# Swapping antibody side chains against a Bordetella FxLYD protein

The target is an FxLYD domain-containing protein from Bordetella pertussis.

Target sequence: MTGSLSNQGAKRIGRAWVVFALYDSQGREIGRVKEQSIGPIAPGEIWQIRSTTPQPFERFSAIEIKAE

Starting antibody Fv, with VH and VL each numbered sequentially: VH: EVQLVESGGGLIQPGGSLRLSCSASEFSISDNIMTWVRQAPGKGLEWVSIIFFGLSPEYADSVKGRFSISRDDSRNTLYLQMNSLRAEDTAVYYCARSPIGFSDVELVSPIDIWGQGTMVTVSS VL: QSALTQPPSASGSPGQSVTISCTGTRSDVGGYDYVSWYQQHPGKAPKLIISENSKRPSGVPARFSGSKSGNRASLTVSGLQTEDEADYYCSSRGPPPLATVFGTGTKVTVL

The predicted pose of the binder on its target:
Amino acid sequence: MTGSLSNQGAKRIGRAWVVFALYDSQGREIGRVKEQSIGPIAPGEIWQIRSTTPQPFERFSAIEIKAE
Amino acid sequence: EVQLVESGGGLIQPGGSLRLSCSASEFSISDNIMTWVRQAPGKGLEWVSIIFFGLSPEYADSVKGRFSISRDDSRNTLYLQMNSLRAEDTAVYYCARSPIGFSDVELVSPIDIWGQGTMVTVSS
Amino acid sequence: QSALTQPPSASGSPGQSVTISCTGTRSDVGGYDYVSWYQQHPGKAPKLIISENSKRPSGVPARFSGSKSGNRASLTVSGLQTEDEADYYCSSRGPPPLATVFGTGTKVTVL
């Protein structure tokens, strides 16, 4: 699971995170994975999101994307 | 010039299939949310599907199980496979780009580039 | 899909101002998120005219302005010109967070 998010504002972001929900073939949620920025994200900087899980799944969705 | 060009629309009978293509110029689709948005004649805008990096695609409930979004990063091309078409799928289909990021601490993903659309007509 | 509520129409004479509202219908959309606005002329694709509630992309005339207070966003077209006759849509993030929710649309007529 990969993606990128930029800081398009003028202020430093202290941290950012995403929560992925994992689903089986019947559409049932079977787990969640949270990924968080290593450090702050400066204006114009890009946060590269990389997430892996040993848990097998059929589908996943980003259900929460936040910053502070 | 940064642009998106859709193709593959046409007239099809209910139950039929069509594959829409969207070619991007002068930017990489892999760095953006790519979206299909449709508009039935005389009606408003309705998002259909999104794809972003290695995330699982998301679909509007009205098309789940019938439509499939994909992309070919080497050809810089987005696709929408439409199966089991119904009369209510009749619309202009737009390909769209949303650069995603934070402004302050809020997530923003405006659609800053739209294609000109391709018409899909599902009629007996 | 849930939609943001807009008036179906608005009108004004050349040189006047027209304001279009955009109100969230659920607490999780249109309330506190940034709102974008799109202009669509007949037979044409939509065009982004406002992002982040009030930010104009390059090339959009200053007579287009946006604001947001609570769950209500507004687009104002001042100094109305005949080419401003178009449909206008607001949008925000939907559930899921990566999707877009559109408003119901407003047809602006220049009298």

Every structure here, and every verdict on whether a swap strengthens, weakens or preserves binding, is computed rather than measured.

## Trial 1: VH Ser103Val and Val105Pro

In CDR-H3, Ser103 grazes target Gly9, while Val105 rests against target Ala67 and Glu68. Predicted binding drops sharply, and the variant cannot be placed reliably. Both swaps restrict the backbone, so together they may distort the loop.

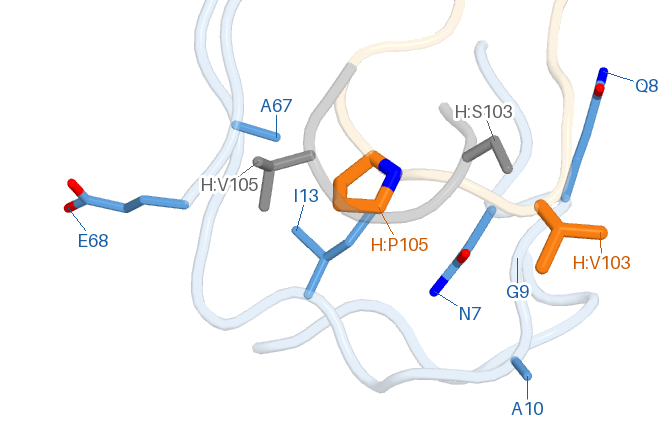
VH Ser103Val and Val105Pro overlaid on the earlier pose near target Gly9, Ala67 and Glu68, with old side chains gray, new ones orange and the target blue. Here and below, any dashes link polar atoms that lie close in one sampled model; the text goes by what most predictions agree on, which may be fewer bonds.

## Trial 2: VH Leu55Thr, Ile100Phe and Val105Pro

Leu55 in CDR-H2 lies against target Phe20 and Phe60, Ile100 meets target Leu5, and Val105 covers target Ala67 and Glu68. The combination is expected to hurt badly. No dependable complex emerges, so no single swap can be blamed.

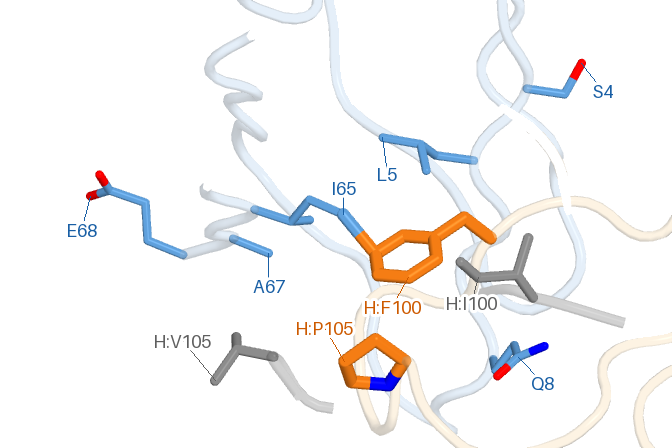
VH Ile100Phe and Val105Pro with target Leu5, Ala67 and Glu68.

## Trial 3: VH Ile100Phe and Gly101Tyr, VL Ala99Arg

VH Ile100 touches target Leu5, VH Gly101 skims target Ser6 and Gln8, and VL Ala99 has no lasting contact. Predicted binding is greatly improved, making this the current lead.

Tyr101 lies against target Gln8, while Phe100 only brushes Leu5 and Arg99 makes no steady contact. VH Glu58 gains a hydrogen bond to the target Ala62 backbone, and VH Leu107 reaches Leu5. VH Phe102 loses its backbone bond to target Gly9, and VL Leu98 leaves target Ile65. A ring offering glutamine a flat surface is a plausible source of the gain, though it is not tested alone.

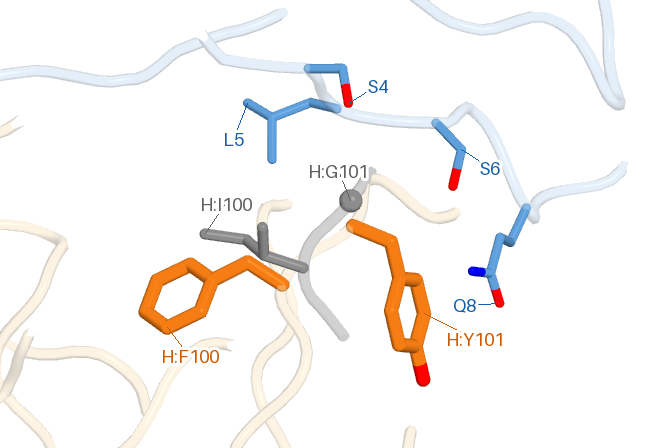
VH Gly101Tyr and Ile100Phe beside target Leu5, Ser6 and Gln8.

## Trial 4: VH Glu58Tyr and Tyr101Asn, VL Pro97Tyr

VH Glu58 hydrogen-bonds to target Ser61 and Ala62, VH Tyr101 touches target Gln8, and VL Pro97 sits along target Ala62 to Ile65. The swaps are expected to hurt severely, and the binding position becomes uncertain. Disturbing polar and close-fitting contacts together may be too much.

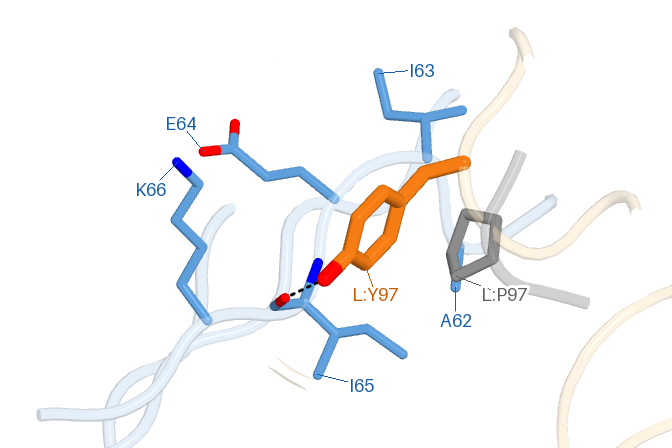
VL Pro97Tyr beside target Ala62 to Lys66.

## Trial 5: VH Phe102Thr and Leu107Val, VL Leu98Phe

VH Phe102 nestles among target Leu5, Ile13, Ala16, Trp47, Ile65, Lys66 and Ala67, its backbone bonded to Ser6 and Gln8. VH Leu107 touches target Leu5 and Ile65, and VL Leu98 meets target Ala62. Predicted binding is much reduced, with no trustworthy placement. Threonine and valine are probably too small for this largely hydrophobic patch.

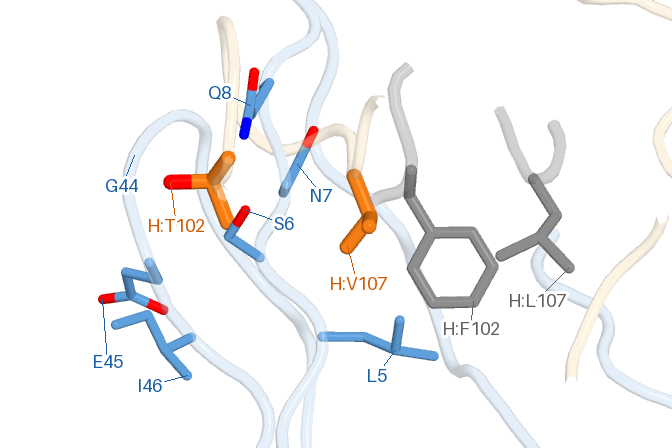
VH Phe102Thr and Leu107Val overlaid on the earlier pose near target Leu5 to Gln8.

## Trial 6: VH Leu55Met, Ser56Leu and Phe100Asp

Leu55 contacts target Met1, Phe20 and Phe60, Ser56 hydrogen-bonds to the target Phe60 backbone, and Phe100 brushes target Leu5. Predicted binding falls steeply.

Met55 shifts to target Phe60, Ser61 and Ala62. Leu56 touches target Arg59 but has no hydroxyl to keep the bond, and VH Glu58 loses its bond to Ala62. Those losses may explain the drop, as might Asp100's charge beside Leu5.

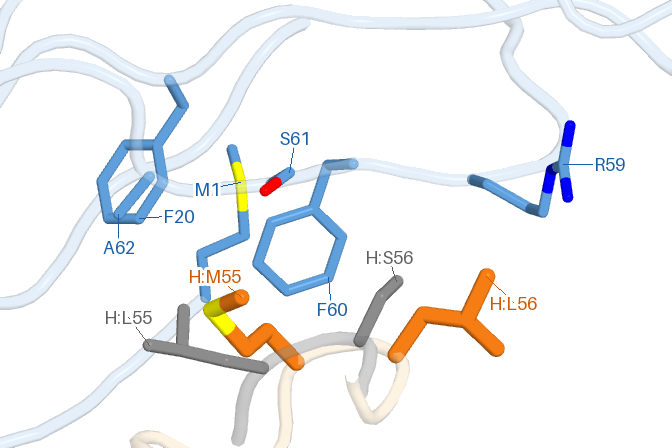
VH Leu55Met and Ser56Leu near target Phe20 and Arg59 to Ala62.

## Trial 7: VH Phe53Leu and Phe102Leu

Phe53 grazes target Thr2, and Phe102 fills the pocket between target Leu5 and Trp47. The pair is expected to hurt considerably.

Leu53 remains marginal. Leu102 keeps the backbone bonds but no longer reaches target Ala16, Trp47, Ile65 or Lys66. The pocket seems to need the ring's size as well as its hydrophobicity.

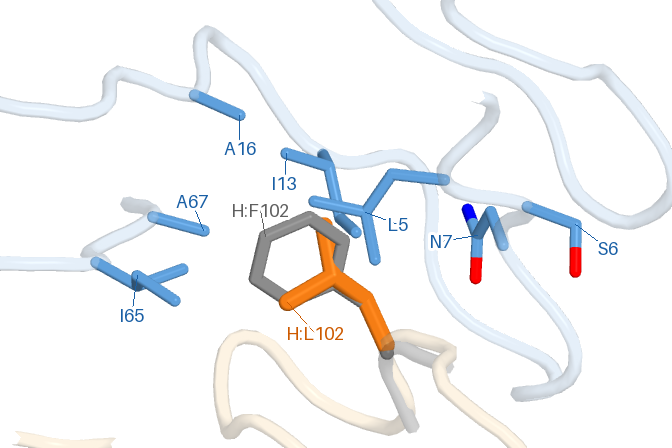
VH Phe102Leu among target Leu5, Ile13, Ala16, Ile65 and Ala67.

## Trial 8: VH Gly54Ala and Glu58His, VL Pro97Leu

VH Gly54 skims target Met1, Thr2 and Phe60, VH Glu58 bonds to target Ser61 and Ala62, and VL Pro97 lines target Ala62 to Ile65. Predicted binding is far weaker.

Ala54 gains contact with target Phe20 and Phe60 and a backbone bond to Ala62, but VH Leu55 leaves both rings. His58 loses its hold, and Leu97 only grazes Ala62. The losses apparently outweigh alanine's gains.

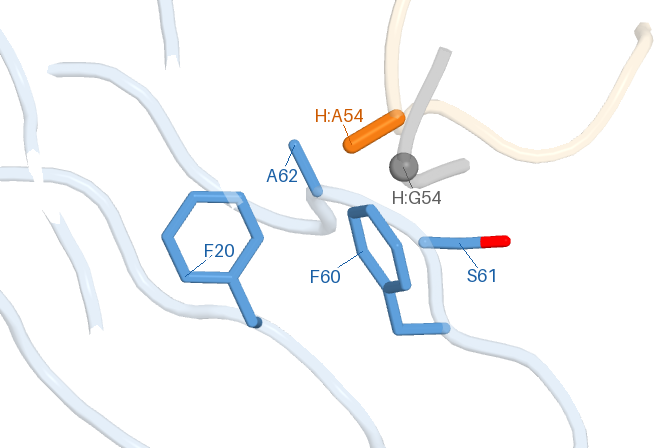
VH Gly54Ala near target Phe20, Phe60 and Ala62, with the old binder overlaid on the new pose.

## Trial 9: VH Phe52Leu, Leu55Thr and Ser98Gln

Leu55 touches target Met1, Phe20 and Phe60, while Phe52 and Ser98 have no steady target partner. The set is expected to help and becomes the current lead.

Thr55 keeps Met1 and Phe60, Leu52 and Gln98 still lack partners, and VH Glu58 loses its bond to target Ala62. These contacts do not explain the gain.

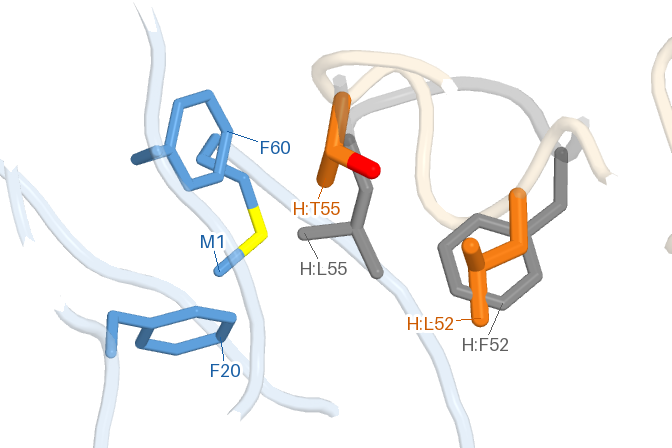
VH Leu55Thr and Phe52Leu with target Met1, Phe20 and Phe60.

## Trial 10: VH Ser103Val and Val105Pro, VL Gly31Arg

VH Ser103 grazes target Gly9, VH Val105 meets target Ala67 and Glu68, and VL Gly31 has no regular contact. Predicted binding is heavily reduced, with no reliable complex. This echoes trial 1, again without separating the VH swaps.

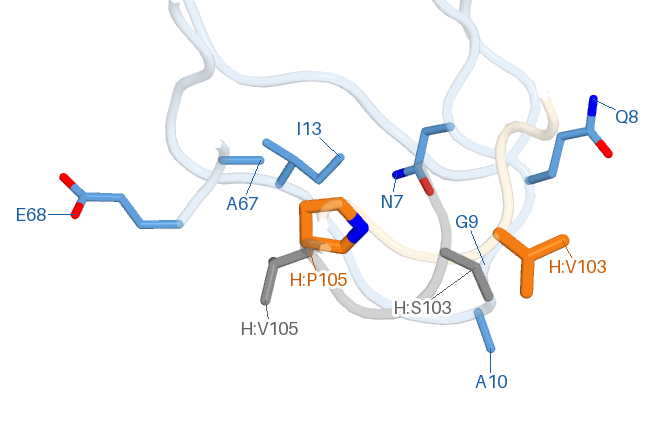
VH Ser103Val and Val105Pro overlaid on the earlier pose near target Gly9, Ala67 and Glu68.

## Trial 11: VH Ser56Phe, Asp104Gly and Leu107Phe

Ser56 touches target Arg59 and bonds to the Phe60 backbone, Asp104 skims target Gly9 to Lys11, and Leu107 contacts target Leu5 and Ile65. A large loss of binding is predicted.

Phe107 keeps the same partners, and Gly104 stays peripheral. Phe56 leans on target Phe60 without the hydrogen bond, again suggesting that serine's hydroxyl matters.

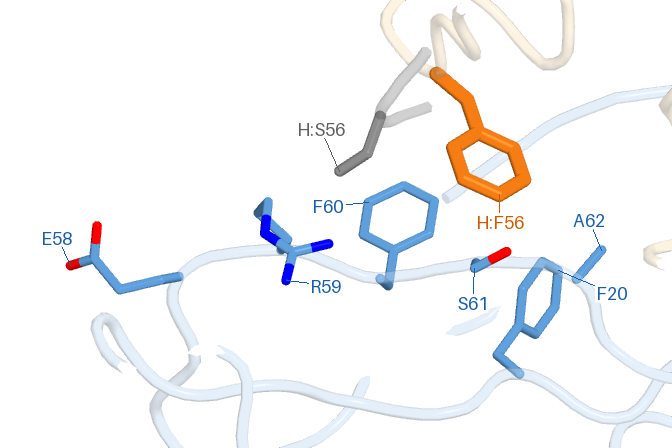
VH Ser56Phe beside target Arg59 and Phe60.

## Trial 12: VH Val105Pro and Pro110Lys

Val105 rests on target Ala67 and Glu68, while Pro110 has no lasting target contact. Predicted binding is improved, and both swaps join the current lead.

Pro105 keeps valine's partners, and Lys110 has none. VH Phe102 now contacts target Trp47, while VH Asp104 settles against target Gly9 and bonds to the Ala10 backbone. Moving the loop's proline may reshape it favorably. The earlier losses with Pro105 therefore probably depended on the surrounding sequence, such as Val103 in trials 1 and 10.

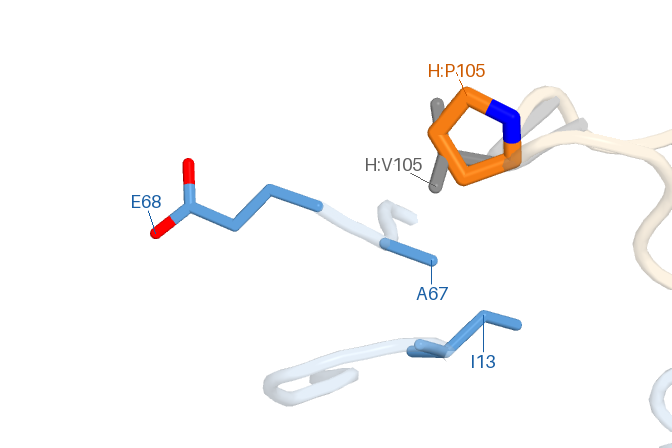
VH Val105Pro beside target Ile13, Ala67 and Glu68.

## Trial 13: VH Phe53Met and Phe100Gly

Phe53 lies over target Gly3, and Phe100 brushes target Leu5. The swaps are expected to hurt.

Met53 only skims target Thr2 to Ser4, and Gly100 stays marginal. A flat ring may suit the exposed backbone at Gly3 better, and glycine may loosen CDR-H3.

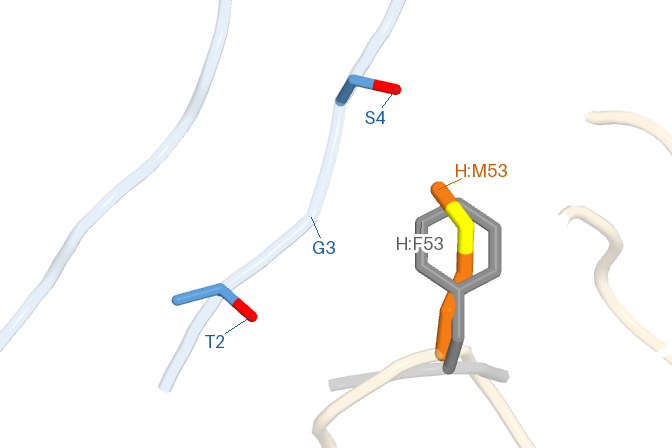
VH Phe53Met beside target Thr2, Gly3 and Ser4.

## Trial 14: VH Gly54Ala, Ser56Tyr and Ser103Gly

Gly54 has no steady contact, Ser56 bonds to the target Phe60 backbone, and Ser103 grazes target Gln8 and Gly9. Predicted binding is greatly reduced, and placement is unreliable. Tyrosine has a hydroxyl, but probably holds it too far out to replace serine's.

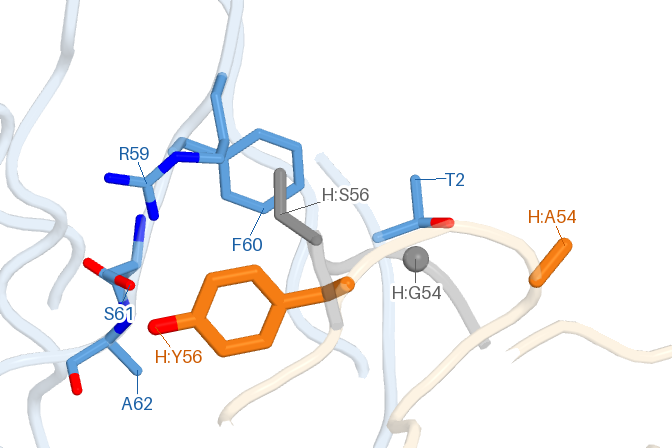
VH Ser56Tyr and Gly54Ala overlaid on the earlier pose near target Arg59 to Ala62.

## Trial 15: VH Ser56Arg and Ser103Asp

Ser56 holds the target Phe60 backbone, and Ser103 sits lightly by target Gln8 and Gly9. The pair is expected to do serious harm, leaving no credible complex. Arginine may be too long here and repelled by target Arg59, though Asp103 could contribute.

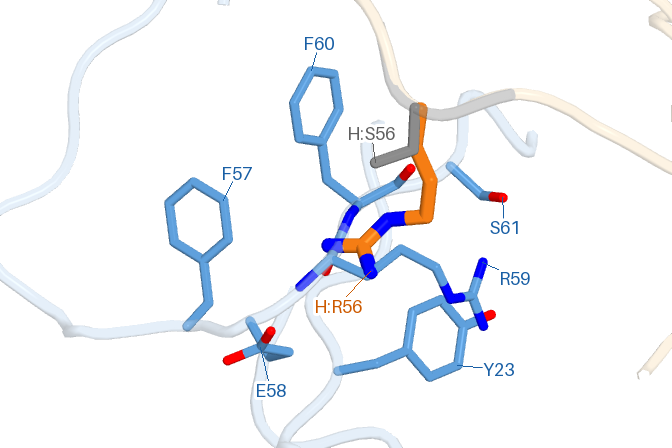
VH Ser56Arg overlaid on the earlier pose near target Arg59, Phe60 and Ser61.

## Trial 16: VH Tyr101Trp, Phe102Leu and Leu107Phe

Tyr101 meets target Gln8, Phe102 occupies its pocket, and Leu107 touches target Leu5 and Ile65. Predicted binding declines sharply, with no settled position. Larger rings nearby apparently cannot make up for a smaller residue 102.

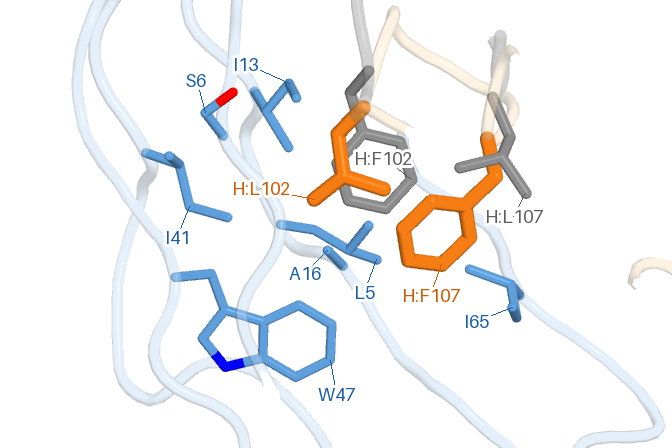
VH Phe102Leu and Leu107Phe overlaid on the earlier pose near target Leu5, Trp47 and Ile65.

## Trial 17: VH Thr55Asn, Phe100Trp and Leu107Ile

Thr55 touches target Phe60, Phe100 brushes target Leu5, and Leu107 spans target Leu5 and Ile65. Predicted binding is reduced.

Trp100 reaches Ile65 and VH Phe53 gains contacts, but Asn55 only grazes Phe60 and Ile107 loses Leu5. VH Ser56 loses its hydrogen bond, and VL Pro97 leaves target Ala62 and Glu64. The added bulk may nudge the antibody out of register.

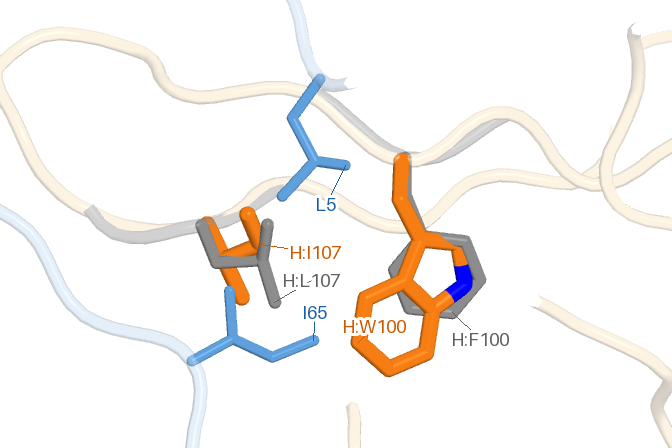
VH Phe100Trp and Leu107Ile beside target Leu5 and Ile65.

## What this target wants

The best design comes from trial 12 and also carries the swaps from trials 3 and 9. Its modelled interface is confident, and its predicted binding is far better than the start's.

Final design: VH: EVQLVESGGGLIQPGGSLRLSCSASEFSISDNIMTWVRQAPGKGLEWVSIILFGTSPEYADSVKGRFSISRDDSRNTLYLQMNSLRAEDTAVYYCARQPFYFSDPELVSKIDIWGQGTMVTVSS VL: QSALTQPPSASGSPGQSVTISCTGTRSDVGGYDYVSWYQQHPGKAPKLIISENSKRPSGVPARFSGSKSGNRASLTVSGLQTEDEADYYCSSRGPPPLRTVFGTGTKVTVL

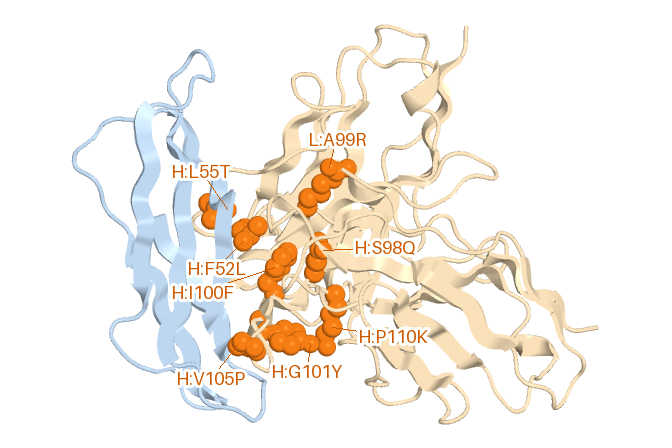
The final complex, with the target pale blue, the binder pale orange and changed side chains as orange spheres.

The predictions favor a CDR-H3 anchored by VH Phe102, its ring in the pocket around target Leu5, Trp47 and Ile65 and its backbone bonded to Ser6 and Gln8. Around it, they favor VH Tyr101 against target Gln8, Asp104 bonding to the target Ala10 and Lys11 backbone, and Leu107 across target Leu5 and Ile65. VH Pro105, over target Ala67 and Glu68, is favored in the company of Ser103 and Lys110.

In CDR-H2, the preference is for a flat Phe53 over target Gly3, a compact Thr55 and a small, hydrogen-bonding Ser56 at target Phe60, and Glu58 bonding to target Ser61. VL Pro97 and Leu98 add nonpolar cover along target Ala62 to Ile65.

The predictions argue against shrinking VH Phe102, enlarging VH Ser56, or replacing VH Glu58, Ser103, Leu107 or VL Pro97. Since every trial combines swaps, these are patterns rather than isolated effects.